A tryptophan on one of the target's helices is the landmark of this site, with side chains from two binder helices and their connecting loop gathered around it. The target is a Bacteroidales protein containing a group II intron maturase-specific domain, and the binder is a 70-residue minibinder.

Target sequence: MCGLCTHSTSRDKFKRTLKQITNRSNGKGYKWLKSRLTEYIRGWVTYYRLADMKSFIVSTDQWYHRRLRMYIWKSWKRVRTRCVNLMKCGISRYNSWMWANTRLGYWRISHSRILTAAFTDKRLDAAGYPRIMNIYMRLHRK

Starting binder: QVEAEFLYEIYMAKKEGYELSEDDIDMIREGVEDQDEDRRRRRRGEFSEEDDEEDYKEAHFGEEEIRRAQ

Predicted starting complex, target first:
């Protein structure tokens, strides 16, 4: 077994590719996004399935989900759309209106309590976005 | 203007208590640049309501899903 195969170079490439996939949309849509993420993550985790990398996967899942939140927020171009969509995510009408009009930068809004509540990890799972840890653990159970 | 906004966002994030990794700093710059581009495109009228509606239906969880999560 080659230990260098699980080191920083392959982990850096994994994150770089996830960054490319979760960059803002260029007309490919969310169905493509979910499929590409699933295919890539499954392939990468399968290739490195013998490595003990839980700590890396925990931090990378957190980072990748923050990128998804920012991606989704950027896709909502209009204040009315943001307000309506936040309400559909269970945010109160008052908070939905207030946050739809936010002047916060995209990074701060994607790390806010409002977007964390609107796009919980559970809700992202249900929408079909892969969670790296789930795929990793599934492969290691067998 | 983009650089000034980037430095402001770094300052505000640190003031709010975040410890910023290299990944965080990279994301902040990405967000500032994208937000600047979105403001320019919005001013030019390049966004349609149909695009927003489609993004919601595919990105998000239906009203049923939201109700069941509560």
């Amino acid at each position: 077994m080659c230990g260098l195969c699980t080191h920083s170079t392959s982990r850096d490439k994994f994150k770089r590719t996830l960054k490319q996939i979760t960059n803002r949309s260029n007309g490919k849509g969310y169905k493509w996004l979910k499929s590409r993420l699933t295919e890539y993550i499954r392939g990468w985790v399968t290739y490195y399935r013998l490595a003990d990398m839980k700590s890396f996967i925990v931090s990378t899942d957190q980072w990748y989900h923050r990128r998804l939140r920012m991606y989704i927020w950027k896709s909502w171009k209009r204040v009315r759309t943001r307000c309506v969509n936040l309400m559909k995510c269970g945010i109160s009408r008052y908070n939905s209106w207030m946050w739809a009009n936010t002047r916060l930068g995209y990074w701060r809004i994607s790390h806010s309590r409002i977007l964390t509540a609107a796009f919980t990890d559970k809700r992202l799972d249900a929408a079909g976005y892969p969670r790296i840890m789930n795929i990793y653990m599934r492969l290691h159970r067998k | 203007q983009v650089e000034a906004e980037f430095l402001y966002e770094i300052y505000m994030a640190k003031k709010e208590g975040y410890e910023l990794s290299e990944d965080d700093i990279d994301m902040i710059r990405e967000g500032v640049e994208d937000q600047d581009e979105d403001r320019r495109r919005r001013r030019r009228g390049e966004f349609s309501e149909e695009d927003d509606e489609e993004d919601y239906k595919e990105a998000h969880f239906g009203e049923e899903e939201i109700r069941r999560a509560q």

That tryptophan is the target's Trp107, on a surface rich in lysine and arginine. All structures and binding effects here are computed, and none has been tested experimentally. Each trial alters the working design, the best binder so far, and is compared with it.

## Trial 1: D23N and A59R

The D23N/A59R variant is predicted to perform on par with the starting design. In helix 2, Asn23 still rests against the target's Trp63 but gives up the salt bridge to Lys15. In helix 3, Arg59 loses alanine's contact with the target's Tyr30 and only grazes Lys34. Neither replacement is kept.

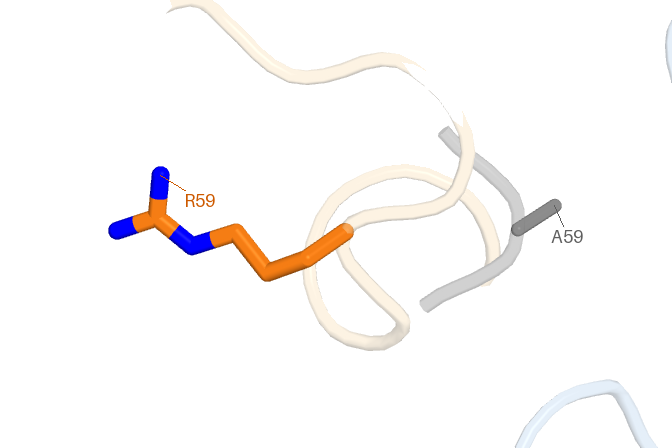
Close-up of A59R with the old binder overlaid on the new pose, the old side chain gray and the new orange; target residues, blue in these views, are too distant to appear. These views use one predicted model apiece and draw its polar contacts as dashes; some don't hold up in repeat predictions, and the text doesn't count them.

## Trial 2: E58Y

The bottom line on E58Y is that predicted binding is unaffected. Like glutamate, this helix 3 tyrosine lies against the target's Tyr30, but a backbone hydrogen bond to Lys34 disappears. The ring brings no evident advantage, and Glu58 stays.

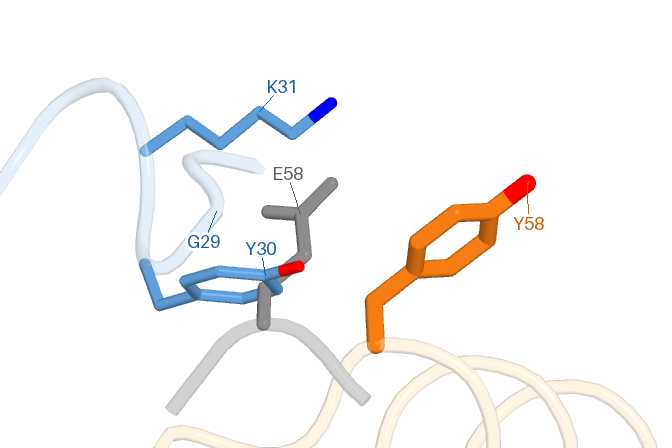
E58Y beside the target's Gly29, Tyr30 and Lys31.

## Trial 3: I28W and Y56N

Together, I28W and Y56N seem to diminish modeled affinity. The binder's Trp28 meets the target's Trp107 as isoleucine did, but its Ala13 loses that contact, perhaps displaced by the added bulk. Asn56 largely gives up tyrosine's packing against the target's Asn85 and Lys88. Either could be responsible, and both are dropped.

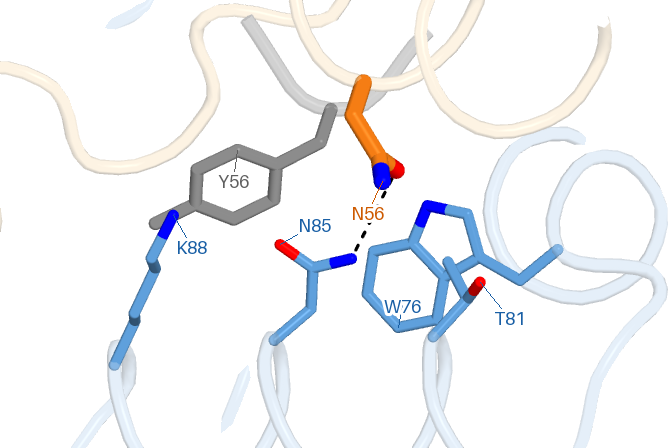
Y56N with the target's Trp76, Thr81, Asn85 and Lys88.

## Trial 4: E30P

The computed outcome of E30P is a large loss in target engagement. Glu30, in helix 2, forms a salt bridge with the target's Arg67 and leans on Met70. The proline variant cannot be placed reliably, so its contacts are unknown. Proline removes the charge and lacks the backbone NH a helix needs, and both may matter. Glu30 stays.

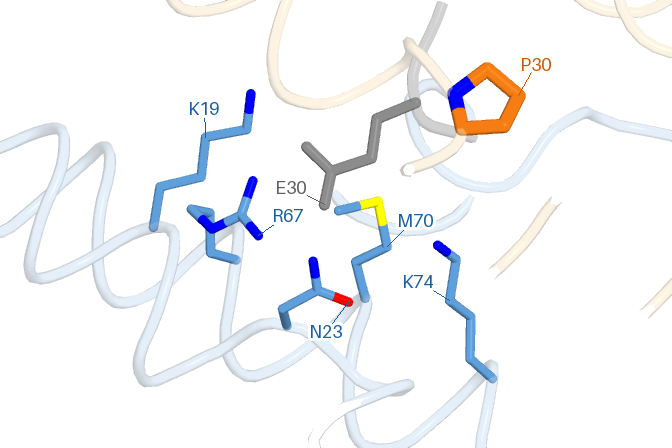
E30P with nearby target residues, including Arg67, Met70 and Lys74.

## Trial 5: H60F and F61G

H60F with F61G is expected to improve binding. His60, in helix 3, has no consistent target contact, while the loop residue Phe61 touches the target's Phe119, Arg123, Leu124 and Ala127. After the change, Phe60 takes over most of that patch and also reaches Ile72, Trp76 and Cys89, while Gly61 merely brushes Lys34.

The ring probably sits more fully in this largely hydrophobic pocket from its new position, and glycine may help the chain accommodate it. Their contributions cannot be separated, and both enter the working design.

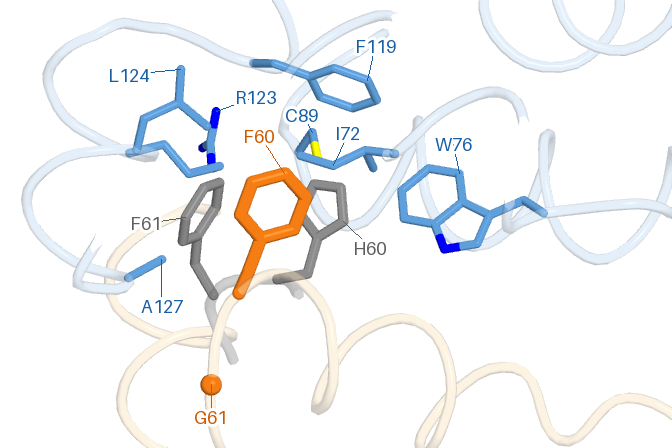
H60F and F61G among target residues including Ile72, Trp76, Phe119 and Arg123.

## Trial 6: Q35V and E65R

Predicted affinity following Q35V and E65R turns out unchanged. Gln35, in helix 2, hydrogen-bonds to the target's backbone at Leu104 and Tyr106, whereas valine only packs against Tyr106. In helix 4, the peripheral Glu65 becomes an arginine near the target's like-charged Lys31. The pair is tolerated but not kept.

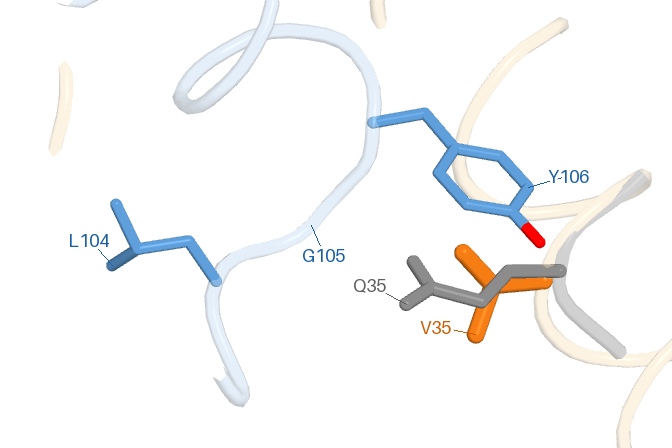
Q35V beside the target's Leu104, Gly105 and Tyr106.

## Trial 7: E50D and E65D

The E50D/E65D variant performs about as well as the working design in the predictions. The shorter Asp50, in a binder loop, retains a hydrogen bond to the target's Thr81 but loses those to the backbone of Lys77 and Arg78. Asp65 makes no lasting contact. The extra reach seems dispensable, though both glutamates stay.

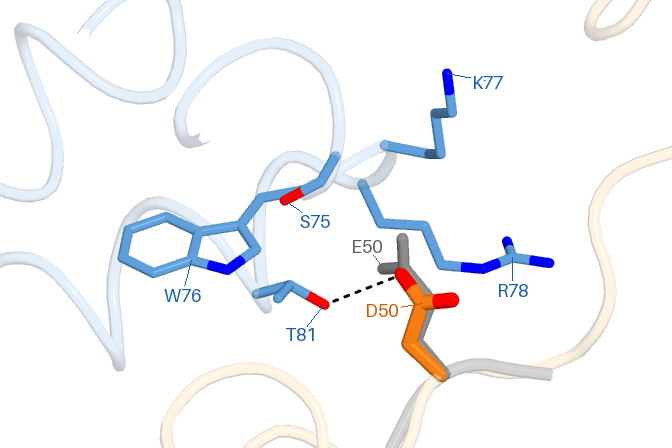
E50D with target residues including Lys77, Arg78 and Thr81.

## Trial 8: E30R and F47M

For E30R with F47M, the bottom line is poorer predicted binding. Arg30 forfeits glutamate's salt bridges to the target's Arg67 and Lys74 and touches Asn23 instead. In the binder's loop, Met47 contacts the target's Arg78, whereas phenylalanine lay against Lys77. Reversing a charge beside basic residues is the likelier cause, though it is not isolated. Both are discarded.

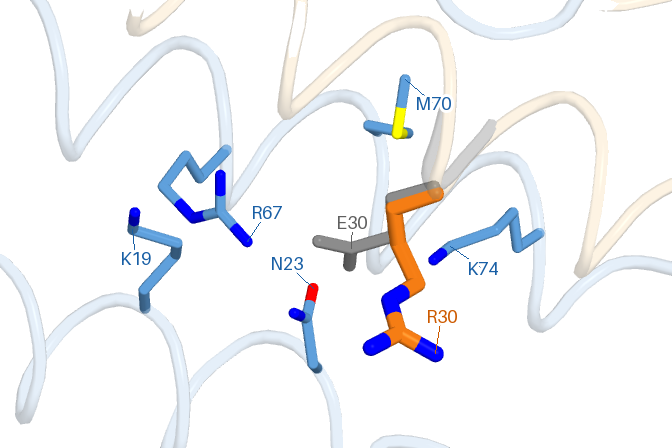
E30R with target residues including Asn23, Arg67 and Lys74.

## Trial 9: D34N

D34N appears to lower computed affinity. Asp34, in helix 2, forms salt bridges with the target's Arg24 and Lys74. Asparagine preserves the packing and hydrogen-bonds to Lys74, but cannot form either ion pair. Because the shape hardly changes, this is good evidence that the charge matters. Asp34 stays.

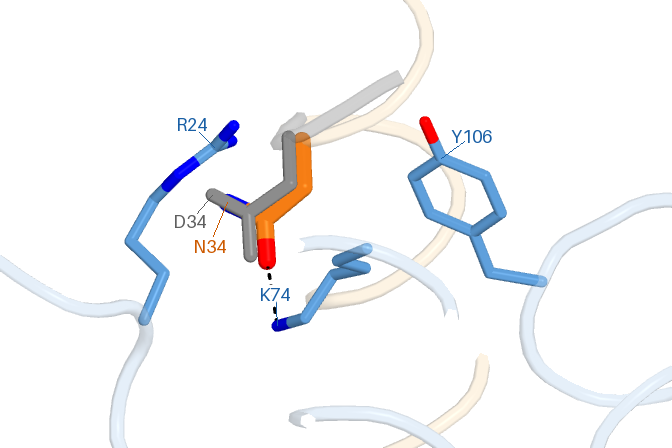
D34N with the target's Arg24, Lys74 and Tyr106.

## Trial 10: E9Q and G31D

E9Q with G31D brings a large predicted loss in engagement. Gln9, in helix 1, surrenders a salt bridge to the target's Arg108. In helix 2, Gly31 scarcely touches the target's Met70 and Tyr106, whereas aspartate presses against both and pairs with Lys74.

Meanwhile, the binder's Tyr18 and Met27 lose interactions with the target's His111. The new side chain may crowd a close approach, although E9Q could share the blame. Neither is kept.

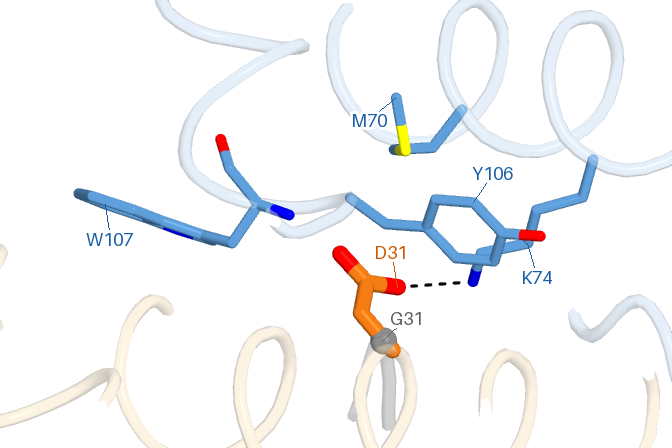
G31D among the target's Met70, Lys74, Tyr106 and Trp107.

## Trial 11: R42L

R42L is expected to leave binding as is. Leucine loses the helix 2 arginine's hydrogen bond to the backbone of the target's Lys77. Removing a positive charge near this basic loop may compensate. Arg42 remains.

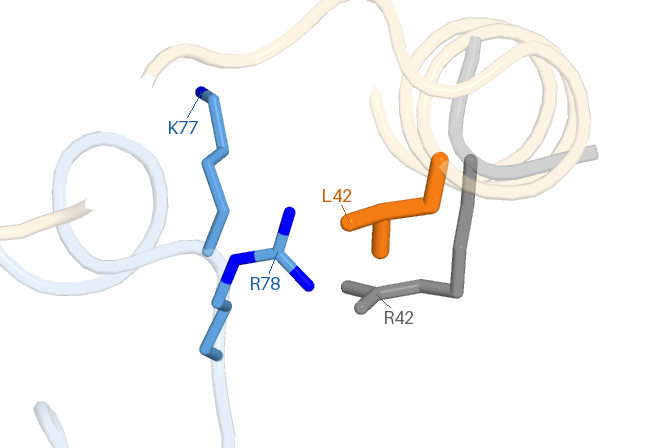
R42L near the target's Lys77 and Arg78.

## Trial 12: D55A

Modeled affinity following D55A turns out higher. Asp55, in helix 3, lies against the target's Trp76 without a salt bridge. Ala55 makes a backbone hydrogen bond to that tryptophan, and the binder's Glu50 now packs against it too. A small, helix-favoring residue plausibly suits this spot better than an unpaired charge. D55A joins the working design.

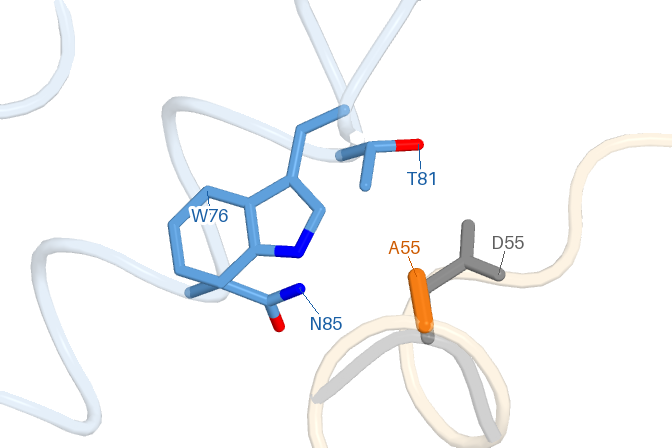
D55A with the target's Trp76, Thr81 and Asn85.

## Trial 13: Q35Y

The Q35Y variant is predicted to match the working design. Tyrosine retains contact with the target's Gly105 and Tyr106 but loses glutamine's hydrogen bonds to the backbone. As with valine, those bonds seem expendable. Gln35 stays.

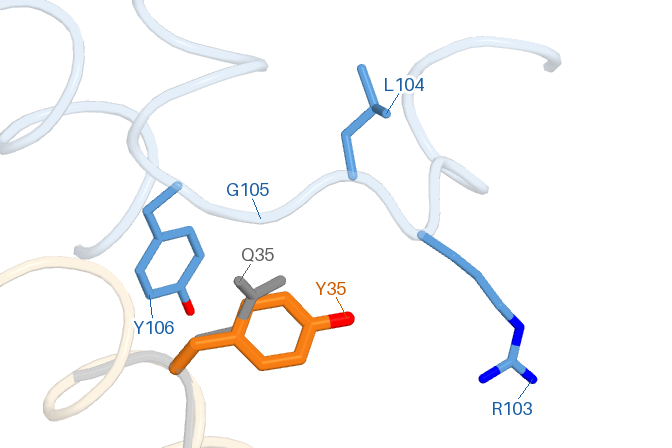
Q35Y beside target residues Arg103 through Tyr106.

## Trial 14: D52H and A59V

The bottom line on D52H with A59V is no predicted change in binding. In helix 3, His52 loses a salt bridge to the target's Arg80. Val59 keeps alanine's contacts and adds the target's Trp76, but the binder's Phe60 loses touch with the target's Ile72. Neither is adopted.

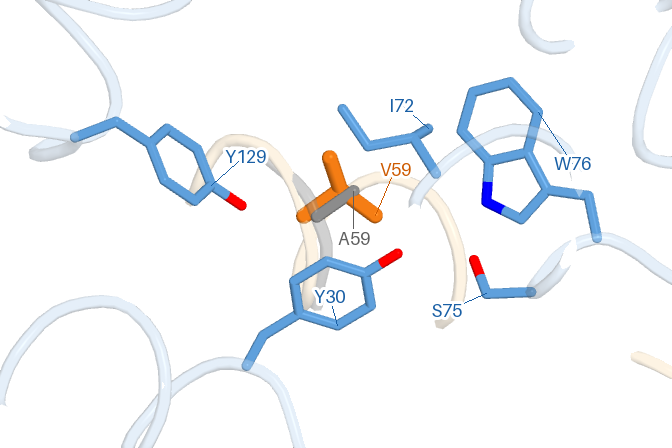
A59V with target residues including Tyr30, Ile72 and Trp76.

## Trial 15: D52H

Alone, D52H seems to leave modeled affinity intact. Histidine again loses the bridge to the target's Arg80 while still packing against Thr81 and Val84. This suggests that A59V was not masking a penalty, and that salt bridges differ in value. Asp52 stays.

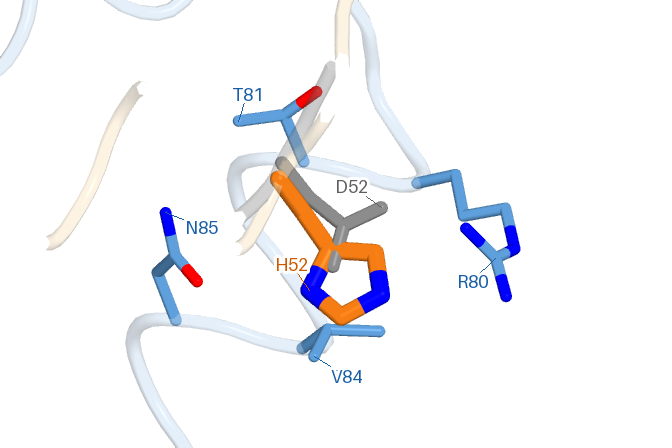
D52H with the target's Arg80, Thr81, Val84 and Asn85.

## Trial 16: D34Y and D38M

The predicted outcome of D34Y with D38M is a loss in engagement. These helix 2 aspartates together form salt bridges to the target's Arg24, Lys74 and Lys77. Tyr34 offers packing and hydrogen bonds, and Met38 rests against Lys77, but neither supplies charge. The result fits D34N, leaving the share of D38M unknown. Both are dropped.

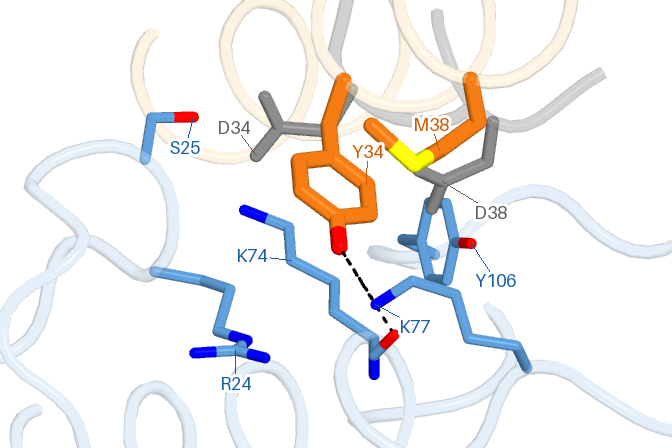
D34Y and D38M with target residues including Arg24, Lys74, Lys77 and Tyr106.

## Trial 17: M27E and R67W

M27E with R67W is expected to make little difference to binding. In helix 2, Glu27 trades methionine's broad packing, including the target's Met70 and Trp107, for salt bridges to its Arg66 and Arg67 and a hydrogen bond to Trp63. The exchange may roughly balance. The binder's own position 67 has no stable contact before or after. Neither is kept.

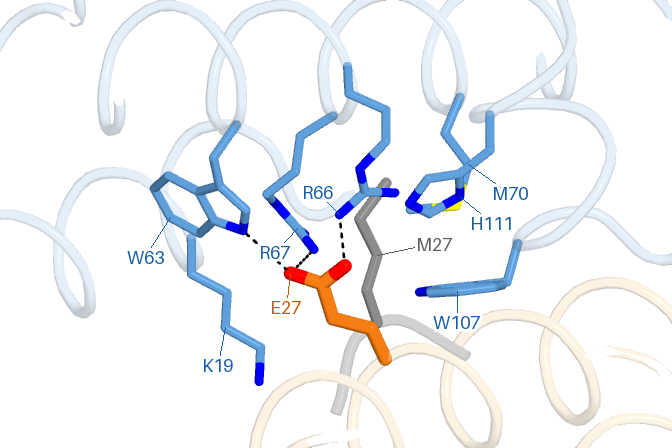
M27E with target residues including Trp63, Arg66, Arg67 and Trp107.

## Trial 18: D34E and F60V

Computed affinity following D34E and F60V turns out lower. Glu34 keeps the salt bridge to the target's Lys74 but loses that to Arg24. Val60 still touches the target's Phe119 and Arg123 but no longer reaches Ile72, Trp76 or Ala127. A poorer charge fit or an underfilled pocket could explain the decline. Both are discarded.

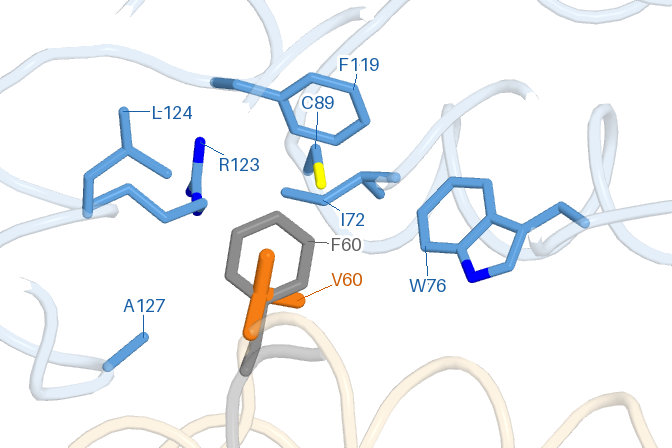
F60V with target residues including Ile72, Trp76, Phe119 and Arg123.

## Trial 19: E63Q

The E63Q variant is predicted to perform much like the working design. Glu63, in helix 4, only skims the target's Ala126, and glutamine makes no regular contact, so this charge probably contributes little. Glu63 stays.

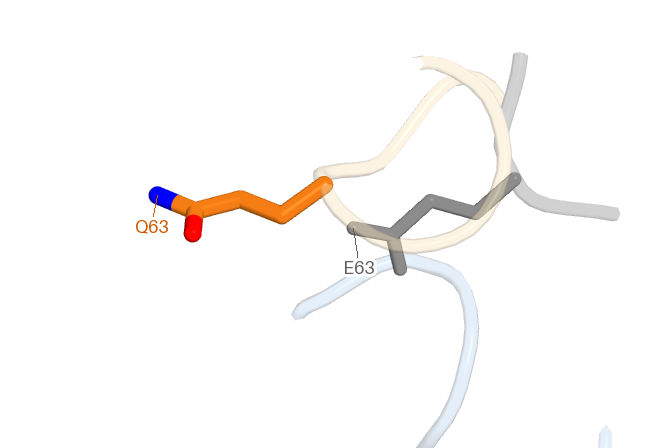
E63Q with the old binder overlaid on the new pose and no target residue near enough to draw.

## What the target wants

The best design comes from trial 12 and carries H60F, F61G and D55A. It is predicted to bind far better than the starting design, with a confidently modeled interface.

Final binder: QVEAEFLYEIYMAKKEGYELSEDDIDMIREGVEDQDEDRRRRRRGEFSEEDDEEAYKEAFGGEEEIRRAQ

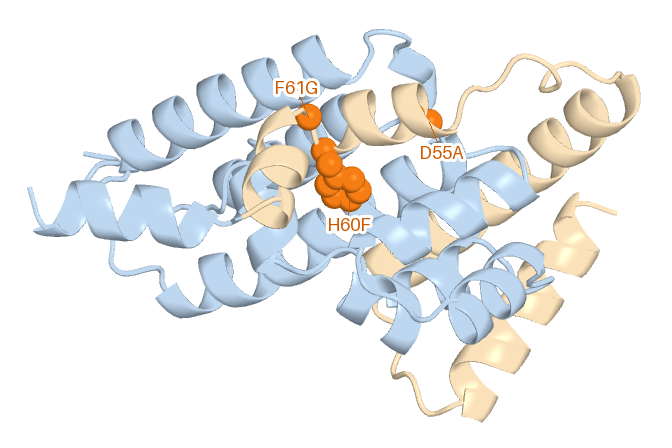
The final complex, with the target pale blue, the binder pale orange and side chains that differ from the start as orange spheres.

The predictions favor an acidic helix 2 facing the target's Arg24, Arg67, Lys74 and Lys77. The binder's Asp34 has the clearest support, with Glu30 and Asp38 alongside. On helix 3, they favor phenylalanine at 60, followed by glycine, to fill the pocket lined by the target's Ile72, Trp76 and Phe119, and a small uncharged residue at 55. The binder's Ala13, Tyr18, Leu20, Met27 and Ile28 form a largely hydrophobic cover for the target's Trp107, although position 27 also accepts glutamate.

Binder positions 35, 42, 52, 58, 59, 63 and 65 tolerate the replacements tried. The predictions argue against proline at 30 and neutralizing 34. Less certainly, since these came in pairs, they discourage positive charge at 30, added bulk at 28 or 31, smaller side chains at 56 or 60, and removing the charge at 9.